# Mutating a minibinder against a Burkholderiaceae RRM domain-containing protein

The surface covered by this binder was a set of beta strands and their adjoining loops, with hydrophobic side chains exposed among polar and charged ones. It belonged to an RRM domain-containing protein from Burkholderiaceae, of which the sequence below may be one domain. All structures and binding outcomes described here were computed, and none was measured.

Target sequence: MGELWIGNVEADVTPEEIKAFLGKYGLPPFDAIQYVPGSGDRPAVILTYENIDADTLRTFQPRIHNLFWKNRSIVVQVVPTRSEN

Starting binder, a helical design of 92 residues: SEEEKARIKALTEVLTKIDFYEWYFARKEKEYPEFKELLKVVKEKKKDVKKIMEFLKKKGLKNISYKELMQIIKDYKEYQELLKELVKKLSN

Modelled complex:
């Protein structure tokens, strides 16, 4: 399980728009989405991938980080997670 | 100007990355109490970057030097690397 944090998204962005955007750049569809409250002028979302780990998400992150999308330059961060072994 | 737009874009990226670490440390604060101090530092840096960003928007970058802008970005990047190292150590 891995999480992808995307900030500075357009305020009214929908889950469907995000899936279409990510798919354009080769990312698989997320399994869940959470909108981050309270950031004001720079809205953010957290995307959950049940079957993709953080290390794999780090290979995807450069494909979309700093892209200009819906009149904003988005910021993409892979959420750090503890590996269980 | 294009230089002006580029500086605002760079500061926006810094603020958005600070938003991420603010969210992350708040989420992890109960599990890792040491993140409380890191969250305080993140909030202080965010105030400084916001002040600079508002000033640049108002004055069109006329009164801030390139050196000052690059130092703010450098300080933030060094801070991000420290945070990544702490998270890595806690995730062993």

The binder's first helix made most of the starting contacts. Its T16, D19, F20 and W23 gathered around target W5, while D19 and R27 formed salt bridges with target R42 and E3, respectively. Each round mutated the baseline, meaning the best design up to that point.

## Round 1: E13 to Q, D19 to N

The predicted consequence of E to Q at position 13 and D to N at position 19 was weakened binding. Binder E13 had hydrogen-bonded to target H65 and N66, which Q13 only grazed. N19 still lay against target W5 but lost the salt bridge to R42.

Both mutations kept the side chain's shape and removed its charge, suggesting that at least one of the acids mattered. The starting design remained the baseline.

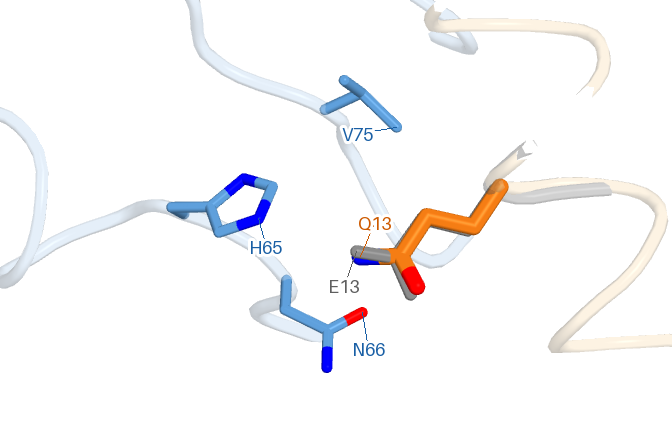
E to Q at binder position 13, with the old side chain gray, the new one orange, and target H65, N66 and V75 blue. Throughout, dashed lines are the polar contacts of just the one model drawn; the discussion ignores those that don't recur across predictions.

## Round 2: K9 to R, E13 to F

The computed binding verdict on K to R at position 9 and E to F at position 13 was roughly steady. In the first helix, R9 made only glancing contact, as K9 had. F13 gave up the hydrogen bonds but rested against target H65, N66, S73 and V75, so packing may have compensated. Neither mutation was kept.

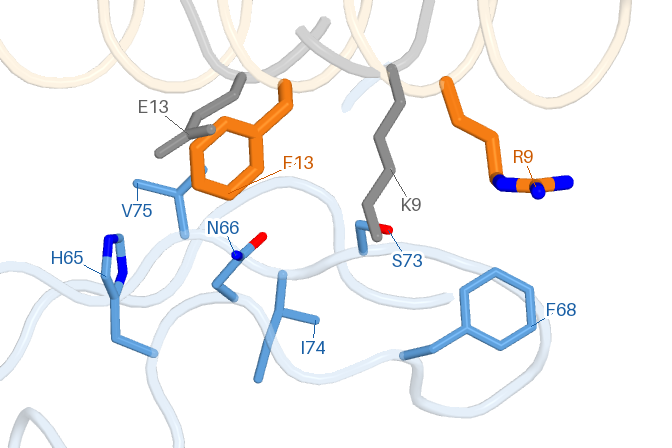
E to F at binder position 13 and K to R at position 9, near target H65, N66, F68, S73 and V75.

## Round 3: K17 to D, F20 to L

Applied to this binder, K to D at position 17 and F to L at position 20 were predicted to be detrimental. Position 17 exchanged packing against target V75 for a hydrogen bond to Q77. L20 still met target W5 and Q77 but fell short of V79, and binder T16 lost contact with W5. Thinner hydrophobic packing may have contributed, though neither mutation could be blamed alone. Both were dropped.

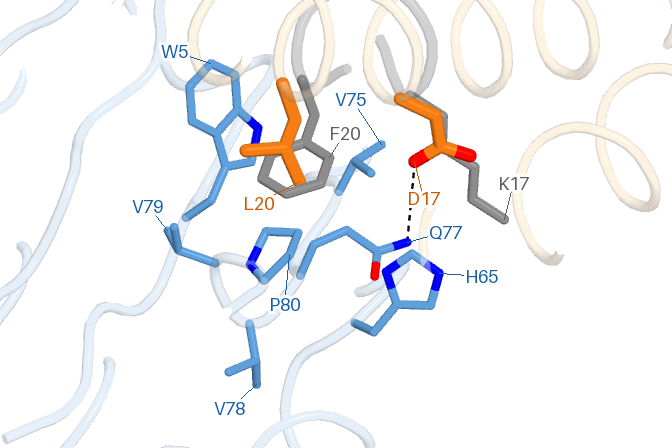
F to L at binder position 20 and K to D at position 17, near target W5, V75, Q77 and V79.

## Round 4: K17 to F, Q80 to K

A variant with K to F at position 17 and Q to K at position 80 was modelled as neither clearly stronger nor weaker than the baseline. F17 only brushed target V75 and Q77, and position 80, in the fourth helix, lost its faint contact with target Q77. The packing of K17 against target V75 therefore seemed dispensable. The baseline stood.

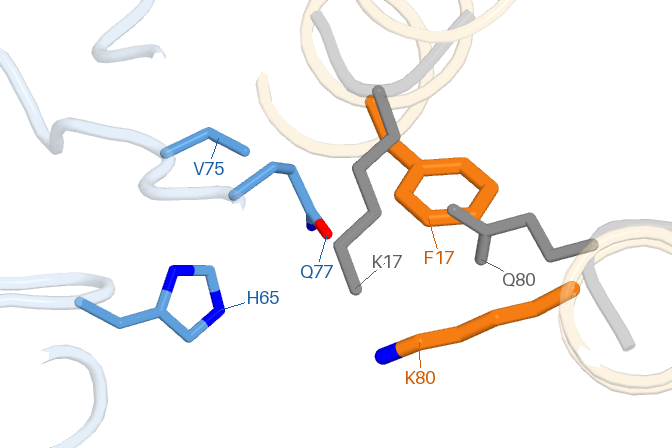
K to F at binder position 17 and Q to K at position 80, near target H65, V75 and Q77.

## Round 5: K17 to R, D19 to T

In the prediction, K to R at position 17 and D to T at position 19 seemed unfavorable to binding. R17 stayed against target V75 and added a hydrogen bond to H65. T19 met target S39, giving up both W5 and the R42 salt bridge. As in round 1, a loss accompanied removal of the acid at position 19, hinting that its charge was useful. The pair was discarded.

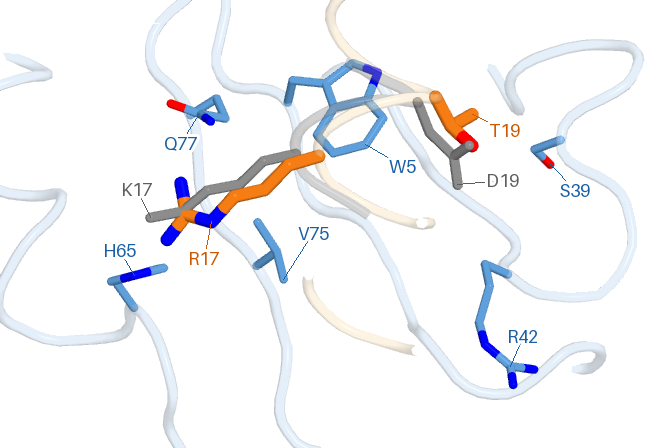
K to R at binder position 17 and D to T at position 19, near target W5, S39, R42, H65 and V75.

## Round 6: W23 to F, R27 to E

With W to F at position 23 and R to E at position 27, the modelled complex seemed more loosely bound. The smaller F23 retained target W5 and I46 but lost V79, and E27 could not pair with the equally negative target E3. Binder T16 and D19 also slipped off target W5. Lost packing, the lost salt bridge or both could explain the result, and neither mutation was retained.

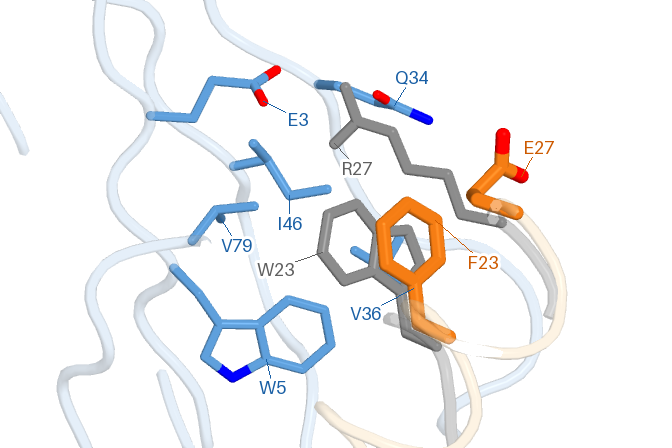
W to F at binder position 23 and R to E at position 27, near target E3, W5, I46 and V79.

## Round 7: F20 to L, S91 to E

F to L at position 20 with S to E at position 91 resulted in weaker predicted binding. L20 traded target V79 for P80, and binder T16 again lost target W5. At the end of the fourth helix, where serine had made little contact, E91 lay against target T81 and R82 and hydrogen-bonded to the R82 backbone. These additions apparently did not offset the pair's costs, so the baseline stayed.

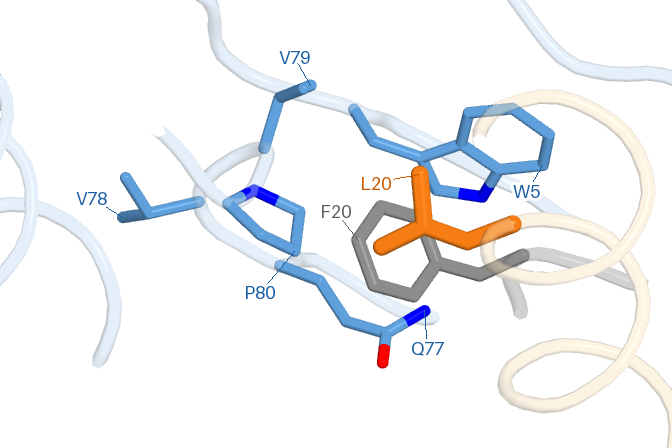
F to L at binder position 20, near target W5, Q77, V79 and P80.

## Round 8: E13 to Y, L15 to Y

For E to Y at position 13 and L to Y at position 15, the computed verdict was worsened binding. Y13 replaced hydrogen bonds with packing against target H65 and V75, and position 15 moved from target R42 to S39. Binder D19 lost its salt bridge to target R42 and hydrogen-bonded to S39 instead. The bulky rings may thus have disturbed a neighbor's interaction. Both were set aside.

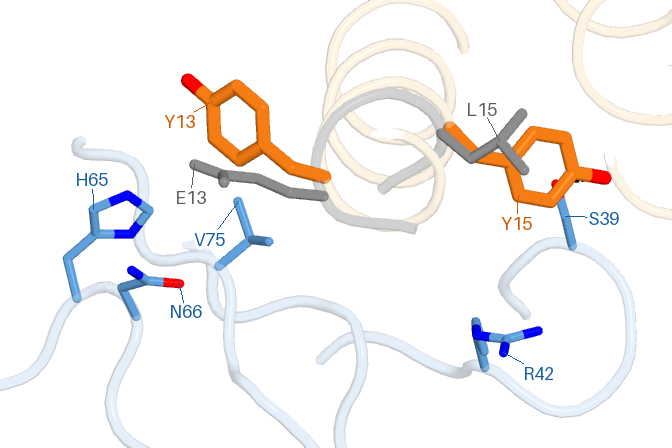
E to Y at binder position 13 and L to Y at position 15, near target S39, R42, H65 and V75.

## Round 9: T12 to A, F20 to L

T to A at position 12 and F to L at position 20 were together predicted to be about neutral for binding. A12, like T12, merely skimmed target N8 and R42. L20 lost target V79, and binder T16 lost target W5 and N8.

Meanwhile, binder K17 and D75 gained contact with target Q77 and P80, respectively, and binder K46 no longer sat near the positive target R42. Leucine at position 20 thus seemed tolerable in some settings, perhaps through such compensation. The baseline was unchanged.

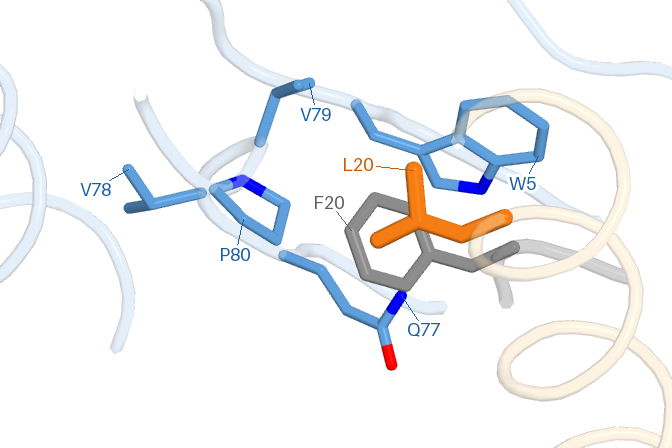
F to L at binder position 20, beside target W5, Q77, V79 and P80.

## Round 10: D75 to S, S91 to L

Built from the baseline, the variant with D to S at position 75 and S to L at position 91 was the stronger predicted binder. Both sites lay in the fourth helix. Position 75 had no stable target contact before or after, whereas L91 settled against target P80 and T81, on a loop that serine had hardly touched.

Leucine suits the nonpolar ring of proline, which offered a plausible explanation, although removing the charge at position 75 may also have helped. Both mutations entered the new baseline.

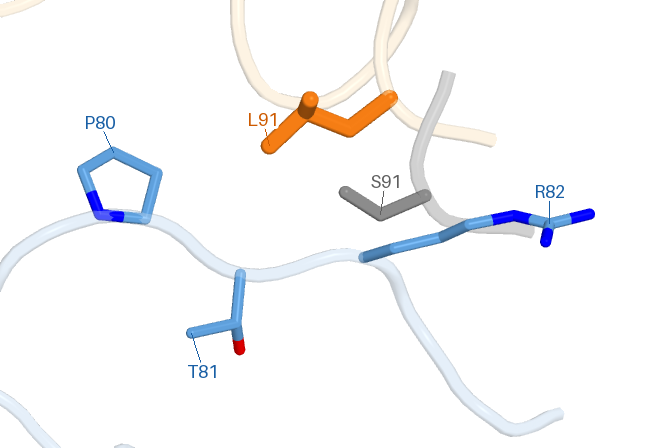
S to L at binder position 91, near target P80, T81 and R82.

## Round 11: K46 to E, L91 to T

Placed in the new baseline, K to E at position 46 and L to T at position 91 appeared unfavorable to modelled binding. E46, in a binder loop, removed a positive charge near target R42 without forming a lasting contact. The shorter, more polar T91 lost target P80 and only grazed T81 and R82. That loss may have outweighed any relief from repulsion. The variant was dropped.

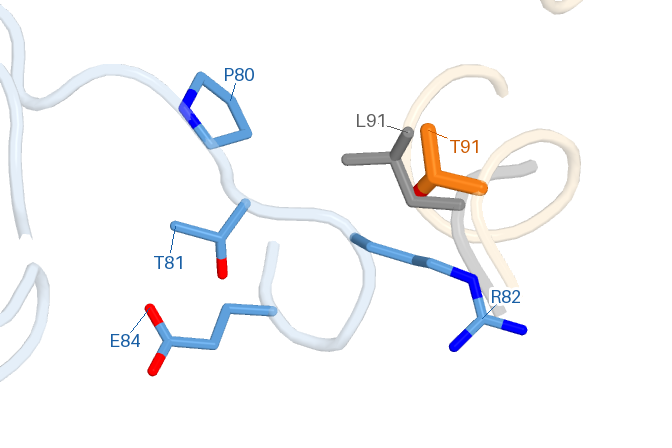
L to T at binder position 91, near target P80, T81 and R82.

## Round 12: L15 to M, F20 to T

With L to M at position 15 and F to T at position 20, the computed complex seemed far more loosely bound. M15 lay against target R42 as leucine had. T20 hydrogen-bonded to target W5 but lost V79 and P80, both reached by F20 in this baseline. Binder E13, T16 and L91 also lost contacts with target N66, W5 and P80, respectively. A small polar residue probably filled the aromatic ring's space poorly. Neither mutation was kept.

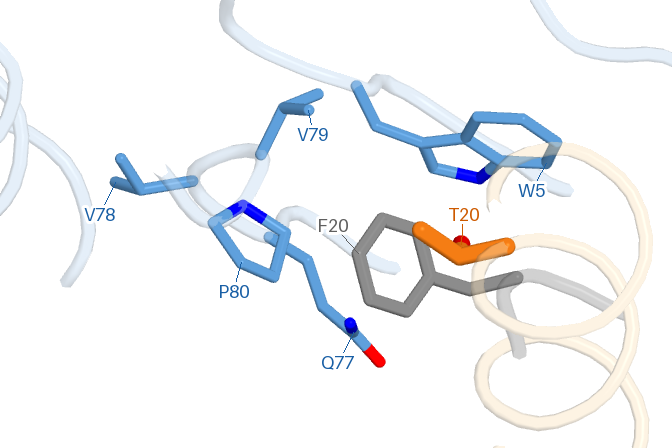
F to T at binder position 20, near target W5, Q77, V79 and P80.

## Round 13: E13 to L, F20 to R

The consequence of E to L at position 13 and F to R at position 20 was greatly weakened predicted binding. The binder could not be placed reliably, so its new contacts were unknown. Chemically, L13 could not reproduce the hydrogen bond to target N66, and R20 would have brought a charge to the nonpolar patch around target W5 and V79. Either might have contributed, and the baseline held.

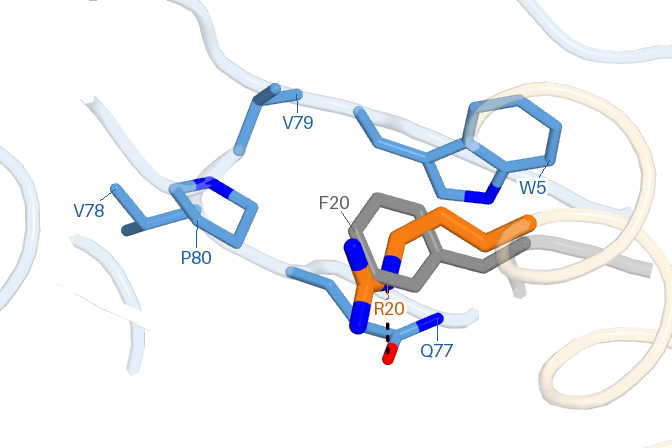
F to R at binder position 20, with target W5, Q77, V79 and P80.

## Round 14: Y32 to W, K46 to R

The modelled verdict on Y to W at position 32 and K to R at position 46 was much worse binding. In a binder loop, W32 pressed against target R82, which tyrosine had only brushed. R46 kept a positive charge beside target R42, and binder F20 lost target P80. Since the repulsion was already present, the contacts did not explain so large a drop. Both mutations were discarded.

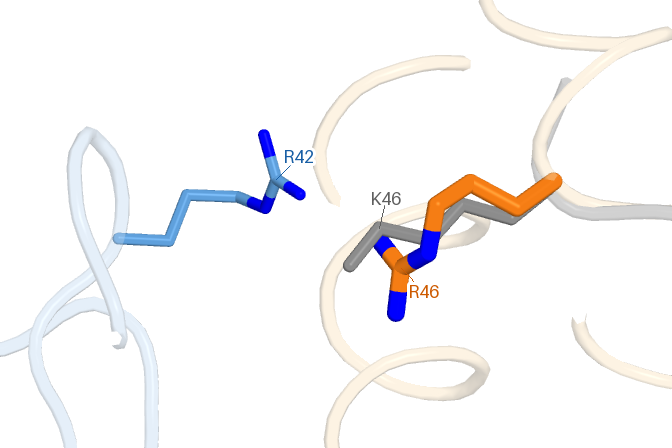
K to R at binder position 46, near target R42.

## Round 15: F20 to L, R27 to E

Applied together, F to L at position 20 and R to E at position 27 were predicted to be highly detrimental to binding. L20 lost target V79 and P80, and E27 lost the salt bridge to target E3. Binder E13, T16 and L91 shed the same contacts as in round 12. Because L20 had once been tolerated, the charge reversal plausibly added to the damage. The baseline was retained.

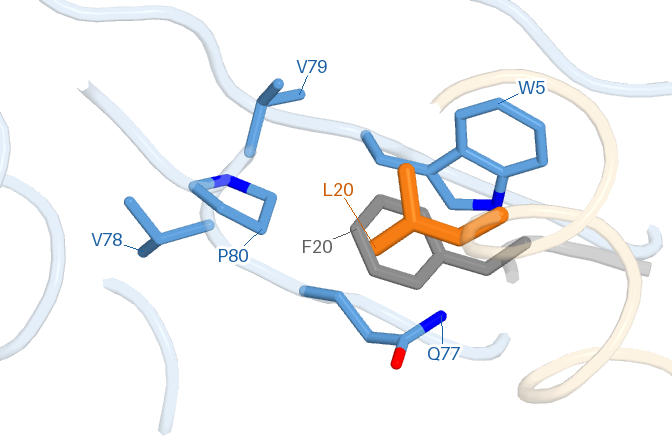
F to L at binder position 20, with target W5, Q77, V79 and P80.

## Round 16: E34 to K, K46 to E

The variant carrying E to K at position 34 and K to E at position 46 was predicted to bind more strongly than the baseline. Neither new loop residue held a stable target contact, but E46 removed the like charge near target R42. In the fourth helix, binder E68 gained a salt bridge to target R82, and Q71 a hydrogen bond to the target T81 backbone. Binder K17 lost target V75, while F20 and V87 lost target P80.

Reduced repulsion and a shifted fit may have helped. However, E46 had also appeared in the weaker variant of round 11 and could not take sole credit. Both mutations were carried forward.

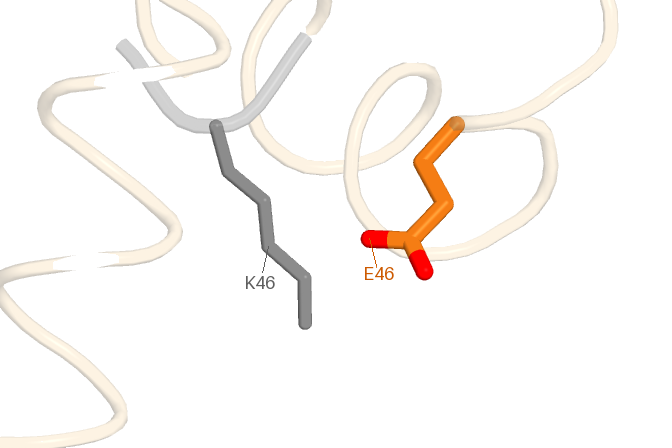
K to E at binder position 46, with the old binder laid onto the new pose and no target residue close enough to draw.

## The final design

The best design came from round 16, and its predicted binding was far better than that of the start. It carried E to K at position 34, K to E at position 46, D to S at position 75 and S to L at position 91.

Final sequence: SEEEKARIKALTEVLTKIDFYEWYFARKEKEYPKFKELLKVVKEKEKDVKKIMEFLKKKGLKNISYKELMQIIKSYKEYQELLKELVKKLLN

Its interface was modelled with confidence. The first helix still covered the strands, while binder E31, Y32 and E68 converged on target R82. L91 was no longer among the main contacts, leaving its final role uncertain.

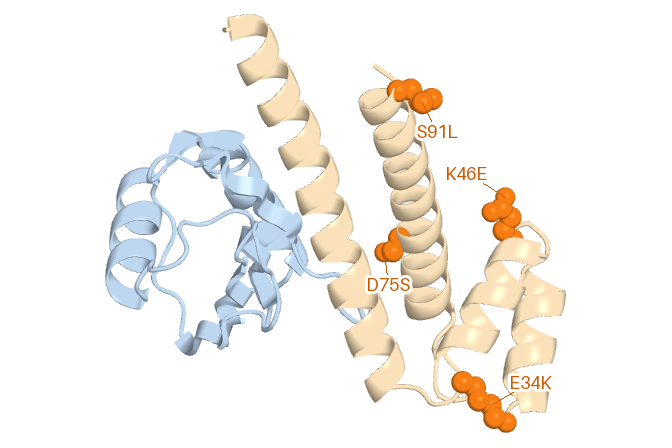
The whole final complex, with the target pale blue, the binder pale orange and side chains that differ from the start as orange spheres.

## What this target wants from a binder

The predictions favored aromatic side chains at binder positions 20 and 23, covering target W5 and V79, with T16 packed alongside. They also favored complementary charges around that patch: an acid at position 19 for target R42 and a base at position 27 for target E3. Binder positions 9, 12, 13, 17 and 80 each tolerated a substitution in at least one pairing.

The predicted gains came from outside the first helix, with leucine at position 91 alongside serine at 75, and glutamate at 46 alongside lysine at 34. The predictions argued against a small polar or charged residue at position 20, a neutral one at 19, an acid at 27, and tryptophan at 32 combined with arginine at 46. Because mutations always came in pairs, each single-position preference remained an inference.